Client: A lone tryptophan sits in the mostly helical site on my target, restriction endonuclease subunit S from Mycoplasmoides pneumoniae.

The target sequence: MGEIAQKVLVGGEKPADFSKKKNEVYKYPILSNNSKAEEFLVYSKTFRVEEKSITVSARGTIGVVFYRDFAYLPAVSLICFVPKEEFDIRFLFHALRAIKFKKQGSATGQLTVAQFKEYGIHVPSLKKQKEIAAILDPLYSFFTDLNEGLPAEIELRKKQLDYYQNFLFNWIQKQKELVEQASTN

The starting nanobody: QVQLVESGGGLVQAGGSLRLSCAASGYTDSIALMGWFRQAPGKEREGVAAMTFVPDIGLYADSVKGRFTISRDKGKNTVYLQMDSLKPEDTATYYCAAGLKYSRRLSDFQWGQGTQVTVSS

The predicted pose of the binder on its target:
């Protein structure tokens, strides 16, 4: 994970100066480990992450992964991952969802940035990353359907998605191997 | 633009069978998957089955596994839903949907007009 990151950070303390309503002053969601994909509860005047990013819950239900395409202020217990530009962020989102994160020997009882960086994923060529993401994006939408607020139902659908995600990754990799074997190199 | 035309709905007794079809036309190279959703009155729309394109993989909701089969004419953009052992709870309007490459929300899918399936007890 560290080798593909532009930056990896964890949120700080929630600021005292916040609003429960988004407005022209308090524009940026404050995200925590419990934050959903949409419908945020608190807003700040500032942000720490403005790049497209992936957030991973580090406490509570560890390893809840969301894609973020907006500027936000991360609070504690949220890992923020910004990949280098040579990687497809949608591919990485789907790949991170397949990882089973755990806290191990952590003094805080949380998934740490150091532990997160030790997790590895196989990253194919950018062309293959885009091909995989092109299929997995609509497939993810099909199975998740907007059931935010129904965690048990969402978890069940994640298991279905994880199964088909792994199958599609293996199938696409197999096609690459067949093409390379056909070469006369 | 992709256009979808469903057919094959109707009235059937419990235990019976129906076959739905959905033909896609237009910019069909943009399709990553096609599938079926259903919505009964007073209920949320739910996914029933989908077929990814390249590879062609059938995917099913738990409530229909073993009873419904999704298939596709090889190299064509028509998908079929064979519905066997139909139950009254399968009664719904069935919508064909096409998930375009890189679509990230159901609102970005292309949707058919729907076909009614009614299963009498």

Consultant: Every structure and outcome here is computed, and none is measured. Numbering is sequential along each chain, with no antibody scheme. That tryptophan is the target's Trp171. Each candidate is compared with the parent sequence, the best nanobody so far, and only an improvement replaces it.

Client: The binder's CDR3 residue Leu106 rests on the target's Ser141 and Asp145. How would leucine 106 to proline fare?

Consultant: Likely worse than the parent. Proline only grazes those residues, and the binder's Asp62 loses its hydrogen bond to the target's Gln160. Proline may lack the reach, or constrain the loop.

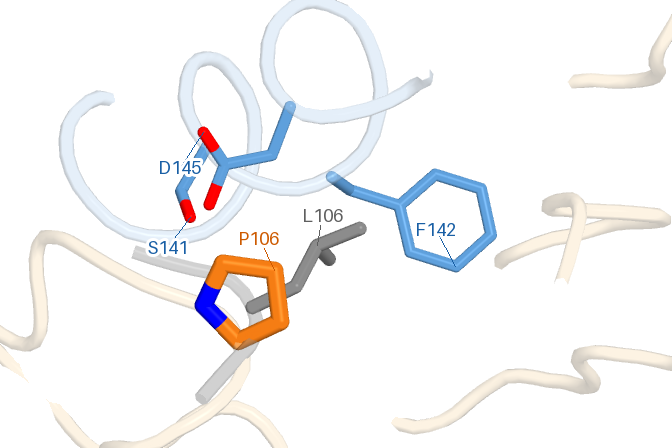
Leucine 106 to proline beside the target's Ser141, Phe142 and Asp145, with the old side chain gray, the new one orange and target residues blue. Here and below, any dashes link polar atoms that lie close in one sampled model; the description keeps to bonds found in a majority of the models.

Client: Take proline 55 to aspartate, tyrosine 102 to threonine and arginine 104 to proline. The old residues touch, respectively, the target's Leu168 and Trp171; Lys130, Ala133 and Ala134; and Arg90, Asp137 and Ser141. Is this a downgrade?

Consultant: Yes, a large predicted downgrade, with no reliable pose. Charge beside a hydrophobic patch or a stiffened CDR3 could be responsible, but the edits cannot be separated.

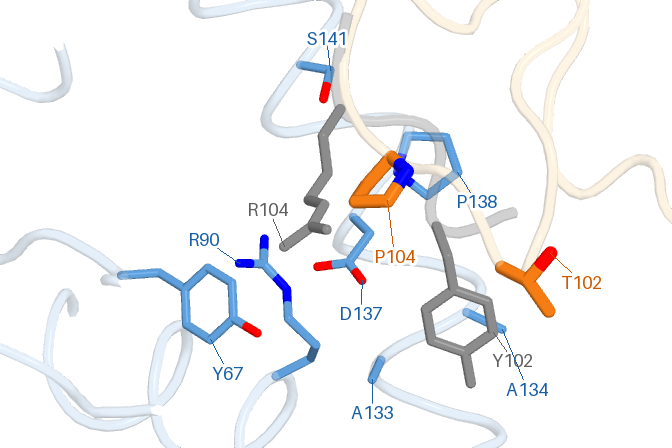
Arginine 104 to proline and tyrosine 102 to threonine near the target's Arg90, Ala134, Asp137 and Ser141.

Client: Consider valine 54 to threonine, isoleucine 57 to valine and tyrosine 102 to asparagine. Val54 grazes the target's Ile135, Ile57 meets Phe167, and Tyr102 lies along Lys130, Ala133 and Ala134. Is this a worse binder?

Consultant: No, it is predicted to bind better and becomes the parent. Positions 54 and 57 keep their contacts. Asn102 retains only Ala134, including the backbone hydrogen bond, so the ring seems dispensable. The binder's Arg104 gains a salt bridge to the target's Asp137, which may help, though no single edit earns the credit.

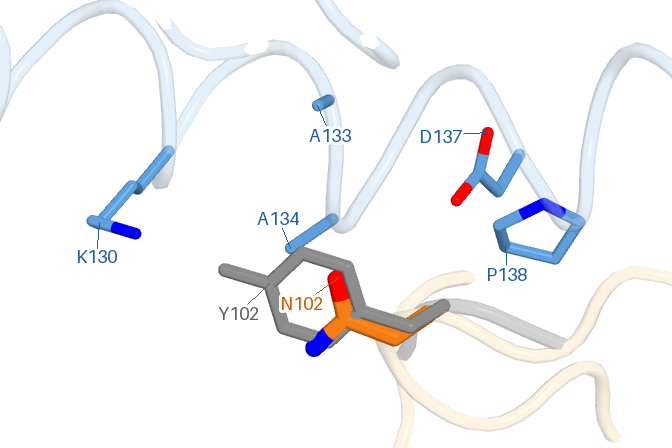
Tyrosine 102 to asparagine beside the target's Lys130, Ala133 and Ala134.

Client: Would alanine 32 to valine, leucine 59 to isoleucine and phenylalanine 109 to leucine give a firmer hold? Ala32 touches the target's Ile135; Leu59 meets Leu139, Phe143 and Tyr164; Phe109 covers Pro138 and Ser141.

Consultant: No, the modelled hold is far weaker, and no dependable pose emerges. All three remain hydrophobic, so shape probably matters somewhere among them.

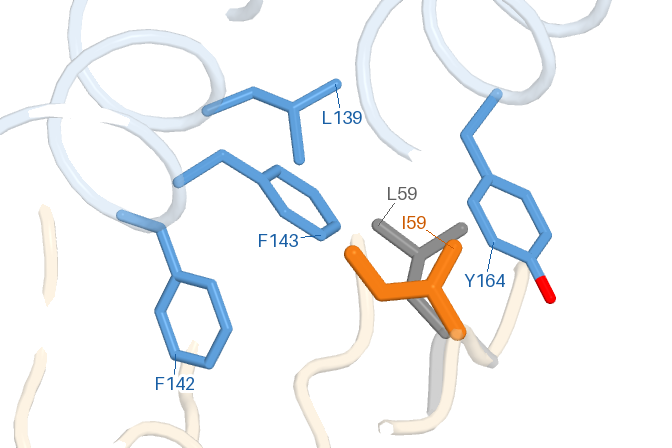
Leucine 59 to isoleucine, laid onto the parent's pose near the target's Leu139, Phe143 and Tyr164.

Client: In CDR2, Pro55 lies against the target's Leu168 and Trp171. Is proline 55 to glycine expected to increase affinity?

Consultant: Yes, an increase is expected, making this the parent. Glycine merely brushes the target's Phe167 and Trp171, but the binder's Thr54 now packs against Ile135 and Leu168, and its backbone hydrogen-bonds to Tyr164. A more flexible loop plausibly lets that neighbor settle in.

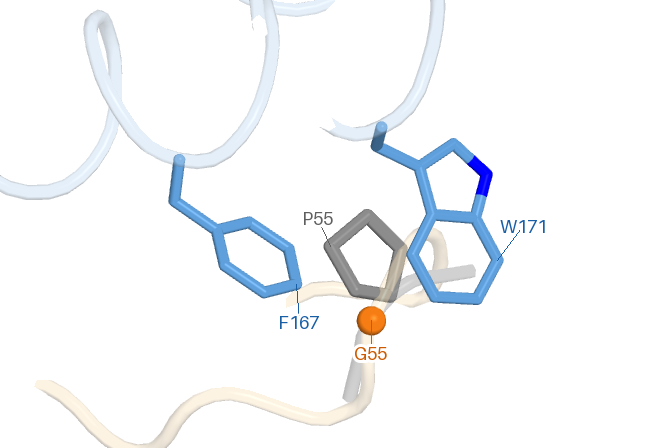
Proline 55 to glycine near the target's Phe167 and Trp171.

Client: How would lysine 101 to phenylalanine fare? That CDR3 lysine touches the target's Ala134.

Consultant: Likely worse than the parent. The ring reaches Ile135 as well as Ala134, but the binder's Thr54 loses contact with the target's Leu168. A gain in one loop may cost the other its fit.

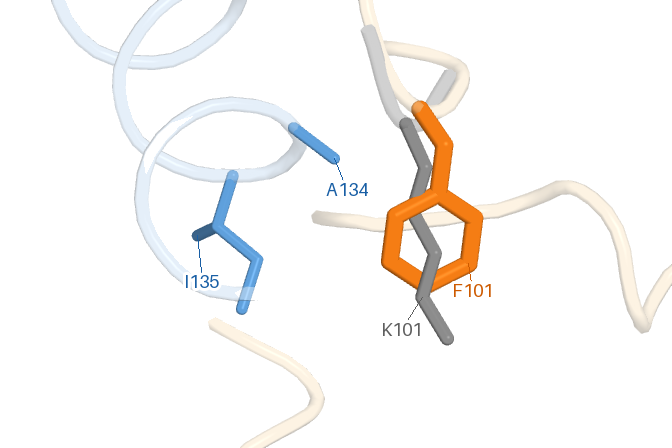
Lysine 101 to phenylalanine beside the target's Ala134 and Ile135.

Client: Are serine 103 to arginine, arginine 105 to leucine and phenylalanine 109 to arginine together a downgrade? Ser103 skims the target's Asp137, Pro138 and Ser141, Arg105's backbone bonds to Ser141, and Phe109 covers Pro138 and Ser141.

Consultant: Yes, a large predicted downgrade, in a different pose. Arg103 and Leu105 find no stable contact. Arg109 forms a salt bridge with the target's Asp145 and hydrogen-bonds to the Ser141 and Phe142 backbone, which apparently cannot make up for the original arrangement.

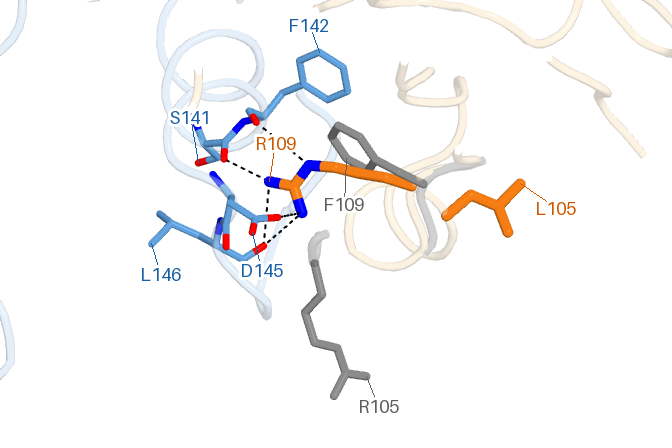
Phenylalanine 109 to arginine and arginine 105 to leucine near the target's Ser141, Phe142 and Asp145.

Client: Take threonine 52 to valine, threonine 54 to valine and lysine 101 to phenylalanine. Thr52 touches the target's Tyr164; Thr54 meets Ile135, Leu168 and Trp171 and bonds to Tyr164; Lys101 touches Ala134. Is this a worse binder?

Consultant: No, it is predicted to bind better, and all three carry forward. Val52 adds the target's Leu139, Val54 keeps its contacts except Leu168, and Phe101 adds Ile135. Swapping hydroxyls for methyls probably suits this greasy surface. Phe101 alone is unfavorable, so one or both valines seem responsible, perhaps by accommodating it.

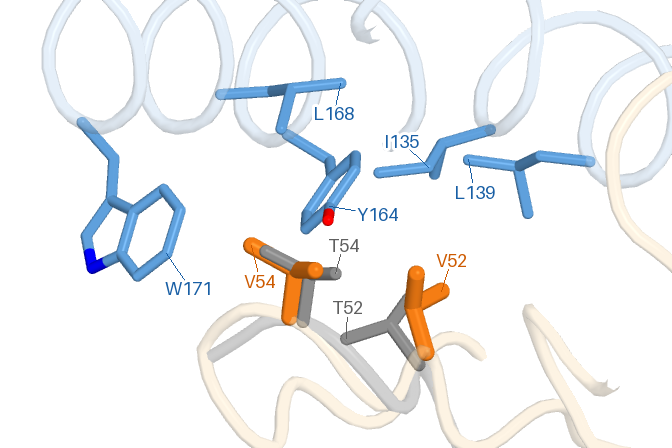
Threonine 54 to valine and threonine 52 to valine among the target's Ile135, Leu139, Tyr164 and Trp171.

Client: In CDR1, Leu33 sits against the target's Pro138, Leu139 and Phe142. Would leucine 33 to tyrosine hold on more firmly?

Consultant: No, much less firmly in the prediction, which yields no trustworthy pose. The space probably cannot take a bulky ring with a polar tip.

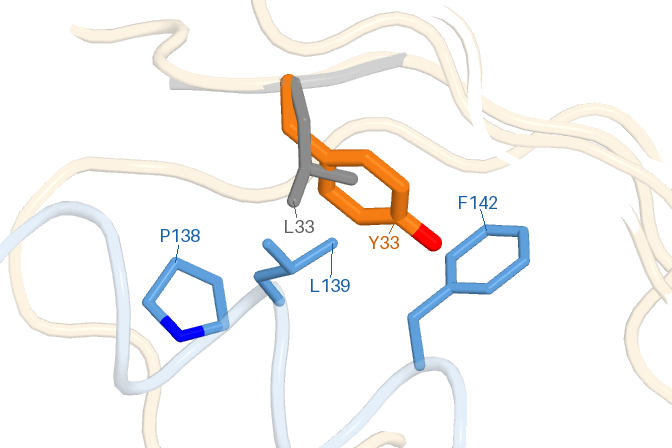
Leucine 33 to tyrosine, laid onto the parent's pose at the target's Pro138, Leu139 and Phe142.

Client: Are valine 54 to methionine, asparagine 102 to aspartate and leucine 106 to valine expected to increase affinity? Val54 meets the target's Ile135, Trp171 and Tyr164, Asn102 bonds to Ala134, and Leu106 now just brushes Ser141 and Phe142.

Consultant: No, a large decrease is expected. Met54 keeps the packing but loses the backbone bond to Tyr164, Asp102 brings negative charge near the target's Asp137, and Val106 rests on Ser141. Either of the first two could explain it.

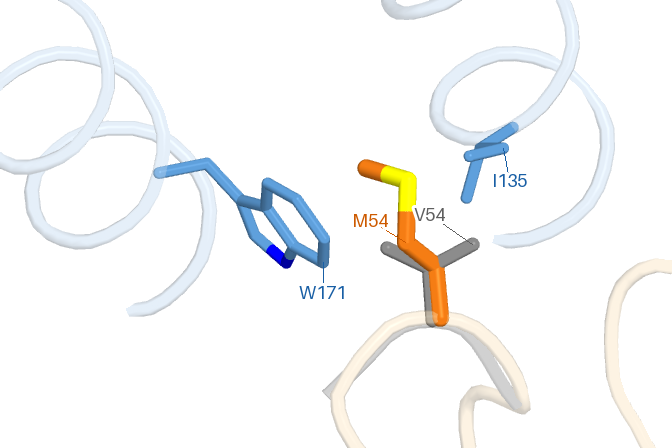
Valine 54 to methionine beside the target's Ile135 and Trp171.

Client: How would leucine 33 to arginine, glycine 55 to tyrosine and arginine 105 to aspartate fare? Leu33 contacts the target's Pro138, Leu139 and Phe142, while Gly55 grazes Phe167 and Arg105 grazes Ser141.

Consultant: Likely far worse than the parent, with no credible pose. Burying charge at position 33 is a natural suspect, though the other edits may contribute.

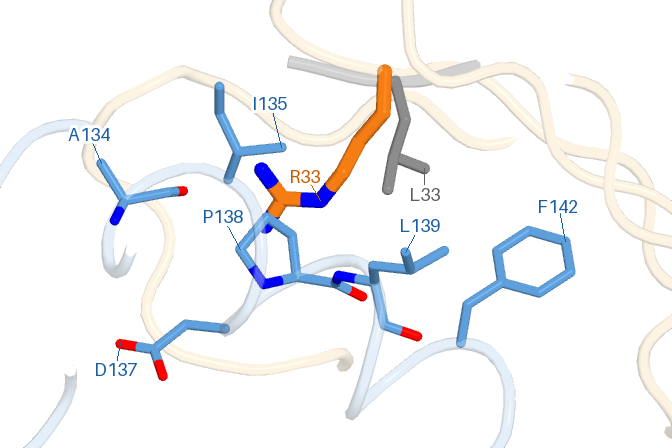
Leucine 33 to arginine, laid onto the parent's pose near the target's Pro138, Leu139 and Phe142.

Client: The binder's Arg104 pairs with the target's Asp137 and bonds to Ser141 through its backbone, but lies near the like-charged Arg90. Is arginine 104 to glutamate a downgrade?

Consultant: Yes, a large predicted downgrade, and the pose shifts. Glutamate keeps the Ser141 bond and pairs with Arg90, but now faces Asp137's negative charge. Complementing Asp137 appears to matter more.

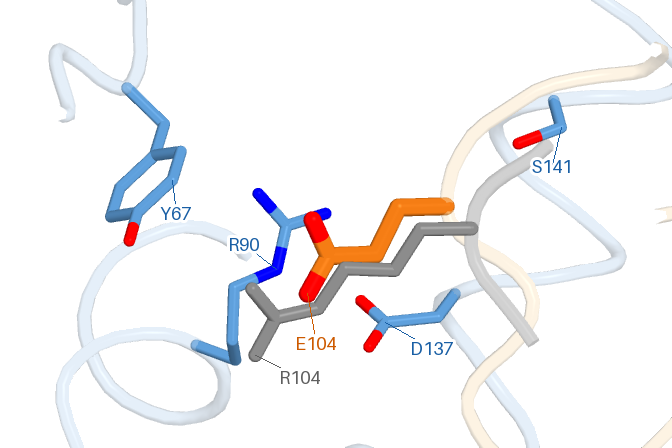
Arginine 104 to glutamate near the target's Arg90, Asp137 and Ser141.

Client: Is the binder worse after glycine 58 to tyrosine, glycine 99 to threonine and leucine 106 to isoleucine? The old residues only skim the target, respectively at Gln160, at Pro138, and at Ser141 and Phe142.

Consultant: Yes, it is predicted to bind far worse, without a convincing pose. Such light contacts explain little; the glycines may provide room or backbone shapes that larger residues cannot.

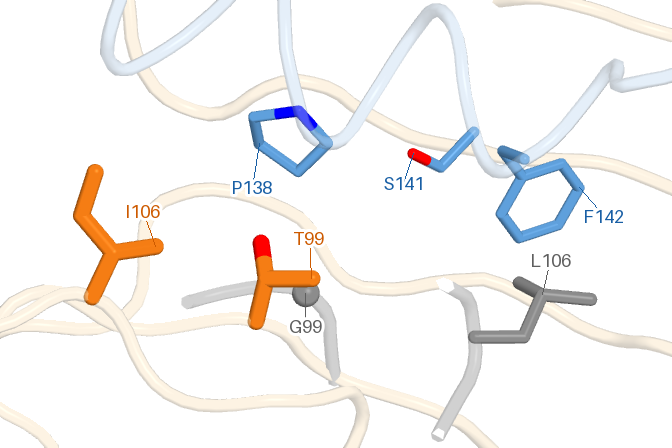
Leucine 106 to isoleucine and glycine 99 to threonine, laid onto the parent's pose near the target's Pro138, Ser141 and Phe142.

Client: Would valine 52 to threonine, glycine 55 to proline and valine 57 to isoleucine give a firmer hold? Val52 touches the target's Leu139 and Tyr164, Gly55 brushes Phe167, and Val57 meets Tyr164 and Phe167.

Consultant: No, the modelled hold is far weaker. Pro55 packs against Phe167 and Leu168, and Ile57 keeps both contacts, but Thr52 only grazes Leu139, and the binder's Val54 loses its bond to Tyr164. That fits the idea that proline keeps CDR2 from settling, without isolating it.

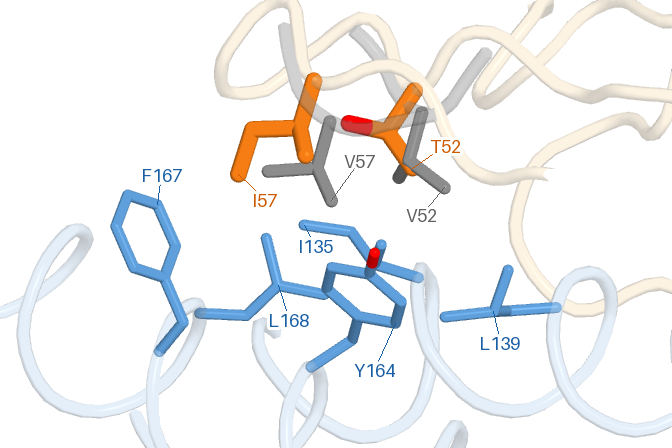
Valine 57 to isoleucine and valine 52 to threonine near the target's Leu139, Tyr164 and Phe167.

Client: Are leucine 59 to phenylalanine, phenylalanine 101 to tyrosine and arginine 104 to phenylalanine expected to increase affinity? Leu59 touches the target's Leu139, Phe143, Gln160 and Leu161; Phe101 covers Ala134 and Ile135; Arg104 contacts Arg90, Asp137 and Ser141.

Consultant: No, a large decrease is expected. Phe59 trades Leu161 for Tyr164, Tyr101 keeps the same contacts, and Phe104 touches Asp137 without a salt bridge. That loss is a plausible cause, as is crowding at position 59.

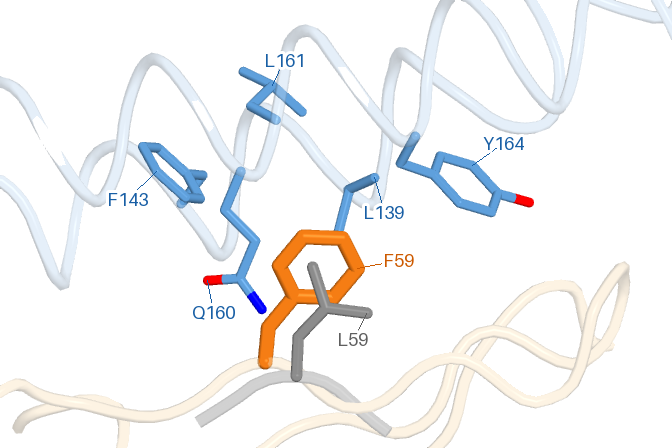
Leucine 59 to phenylalanine among the target's Leu139, Phe143, Gln160, Leu161 and Tyr164.

Client: Which design is best overall?

Consultant: The parent carrying threonine 52 to valine, proline 55 to glycine, isoleucine 57 to valine, lysine 101 to phenylalanine and tyrosine 102 to asparagine, with position 54 back at valine. It is predicted to bind far better than the start, with a confidently modelled interface.

Its sequence: QVQLVESGGGLVQAGGSLRLSCAASGYTDSIALMGWFRQAPGKEREGVAAMVFVGDVGLYADSVKGRFTISRDKGKNTVYLQMDSLKPEDTATYYCAAGLFNSRRLSDFQWGQGTQVTVSS

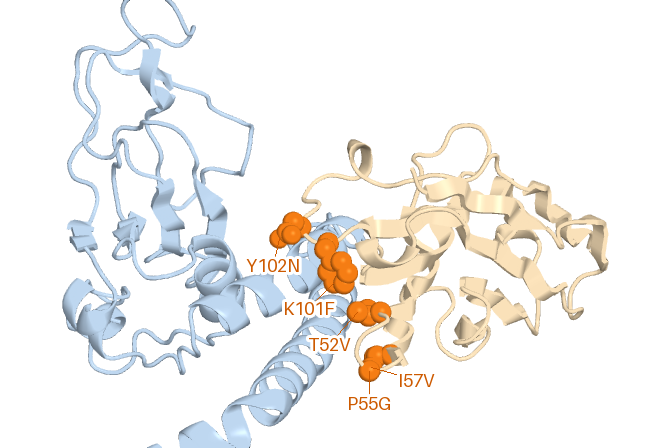
The final complex, with the target pale blue, the binder pale orange and side chains differing from the start as orange spheres.

Client: What does this target want from a binder?

Consultant: The predictions favor close-fitting hydrophobic cover of the target's Pro138, Leu139, Phe142 and Phe143, supplied by the binder's Leu33, Phe37, Ala50, Leu59 and Phe109. In CDR2 they favor compact valines at 52, 54 and 57 against the target's Ile135, Tyr164, Phe167 and Trp171, with glycine at 55 and a backbone bond from 54 to Tyr164. In CDR3 they favor arginine at 104 facing the target's Asp137, and backbone bonds to Ala134 and Ser141; Phe101 is favored only alongside the valines at 52 and 54.

They disfavor tyrosine at 33, proline at 55 or 106, and negative charge at 104. Less certainly, since those edits come in groups, they disfavor charge at 33 or 109, aspartate at 102, and replacing the glycines at 58 and 99.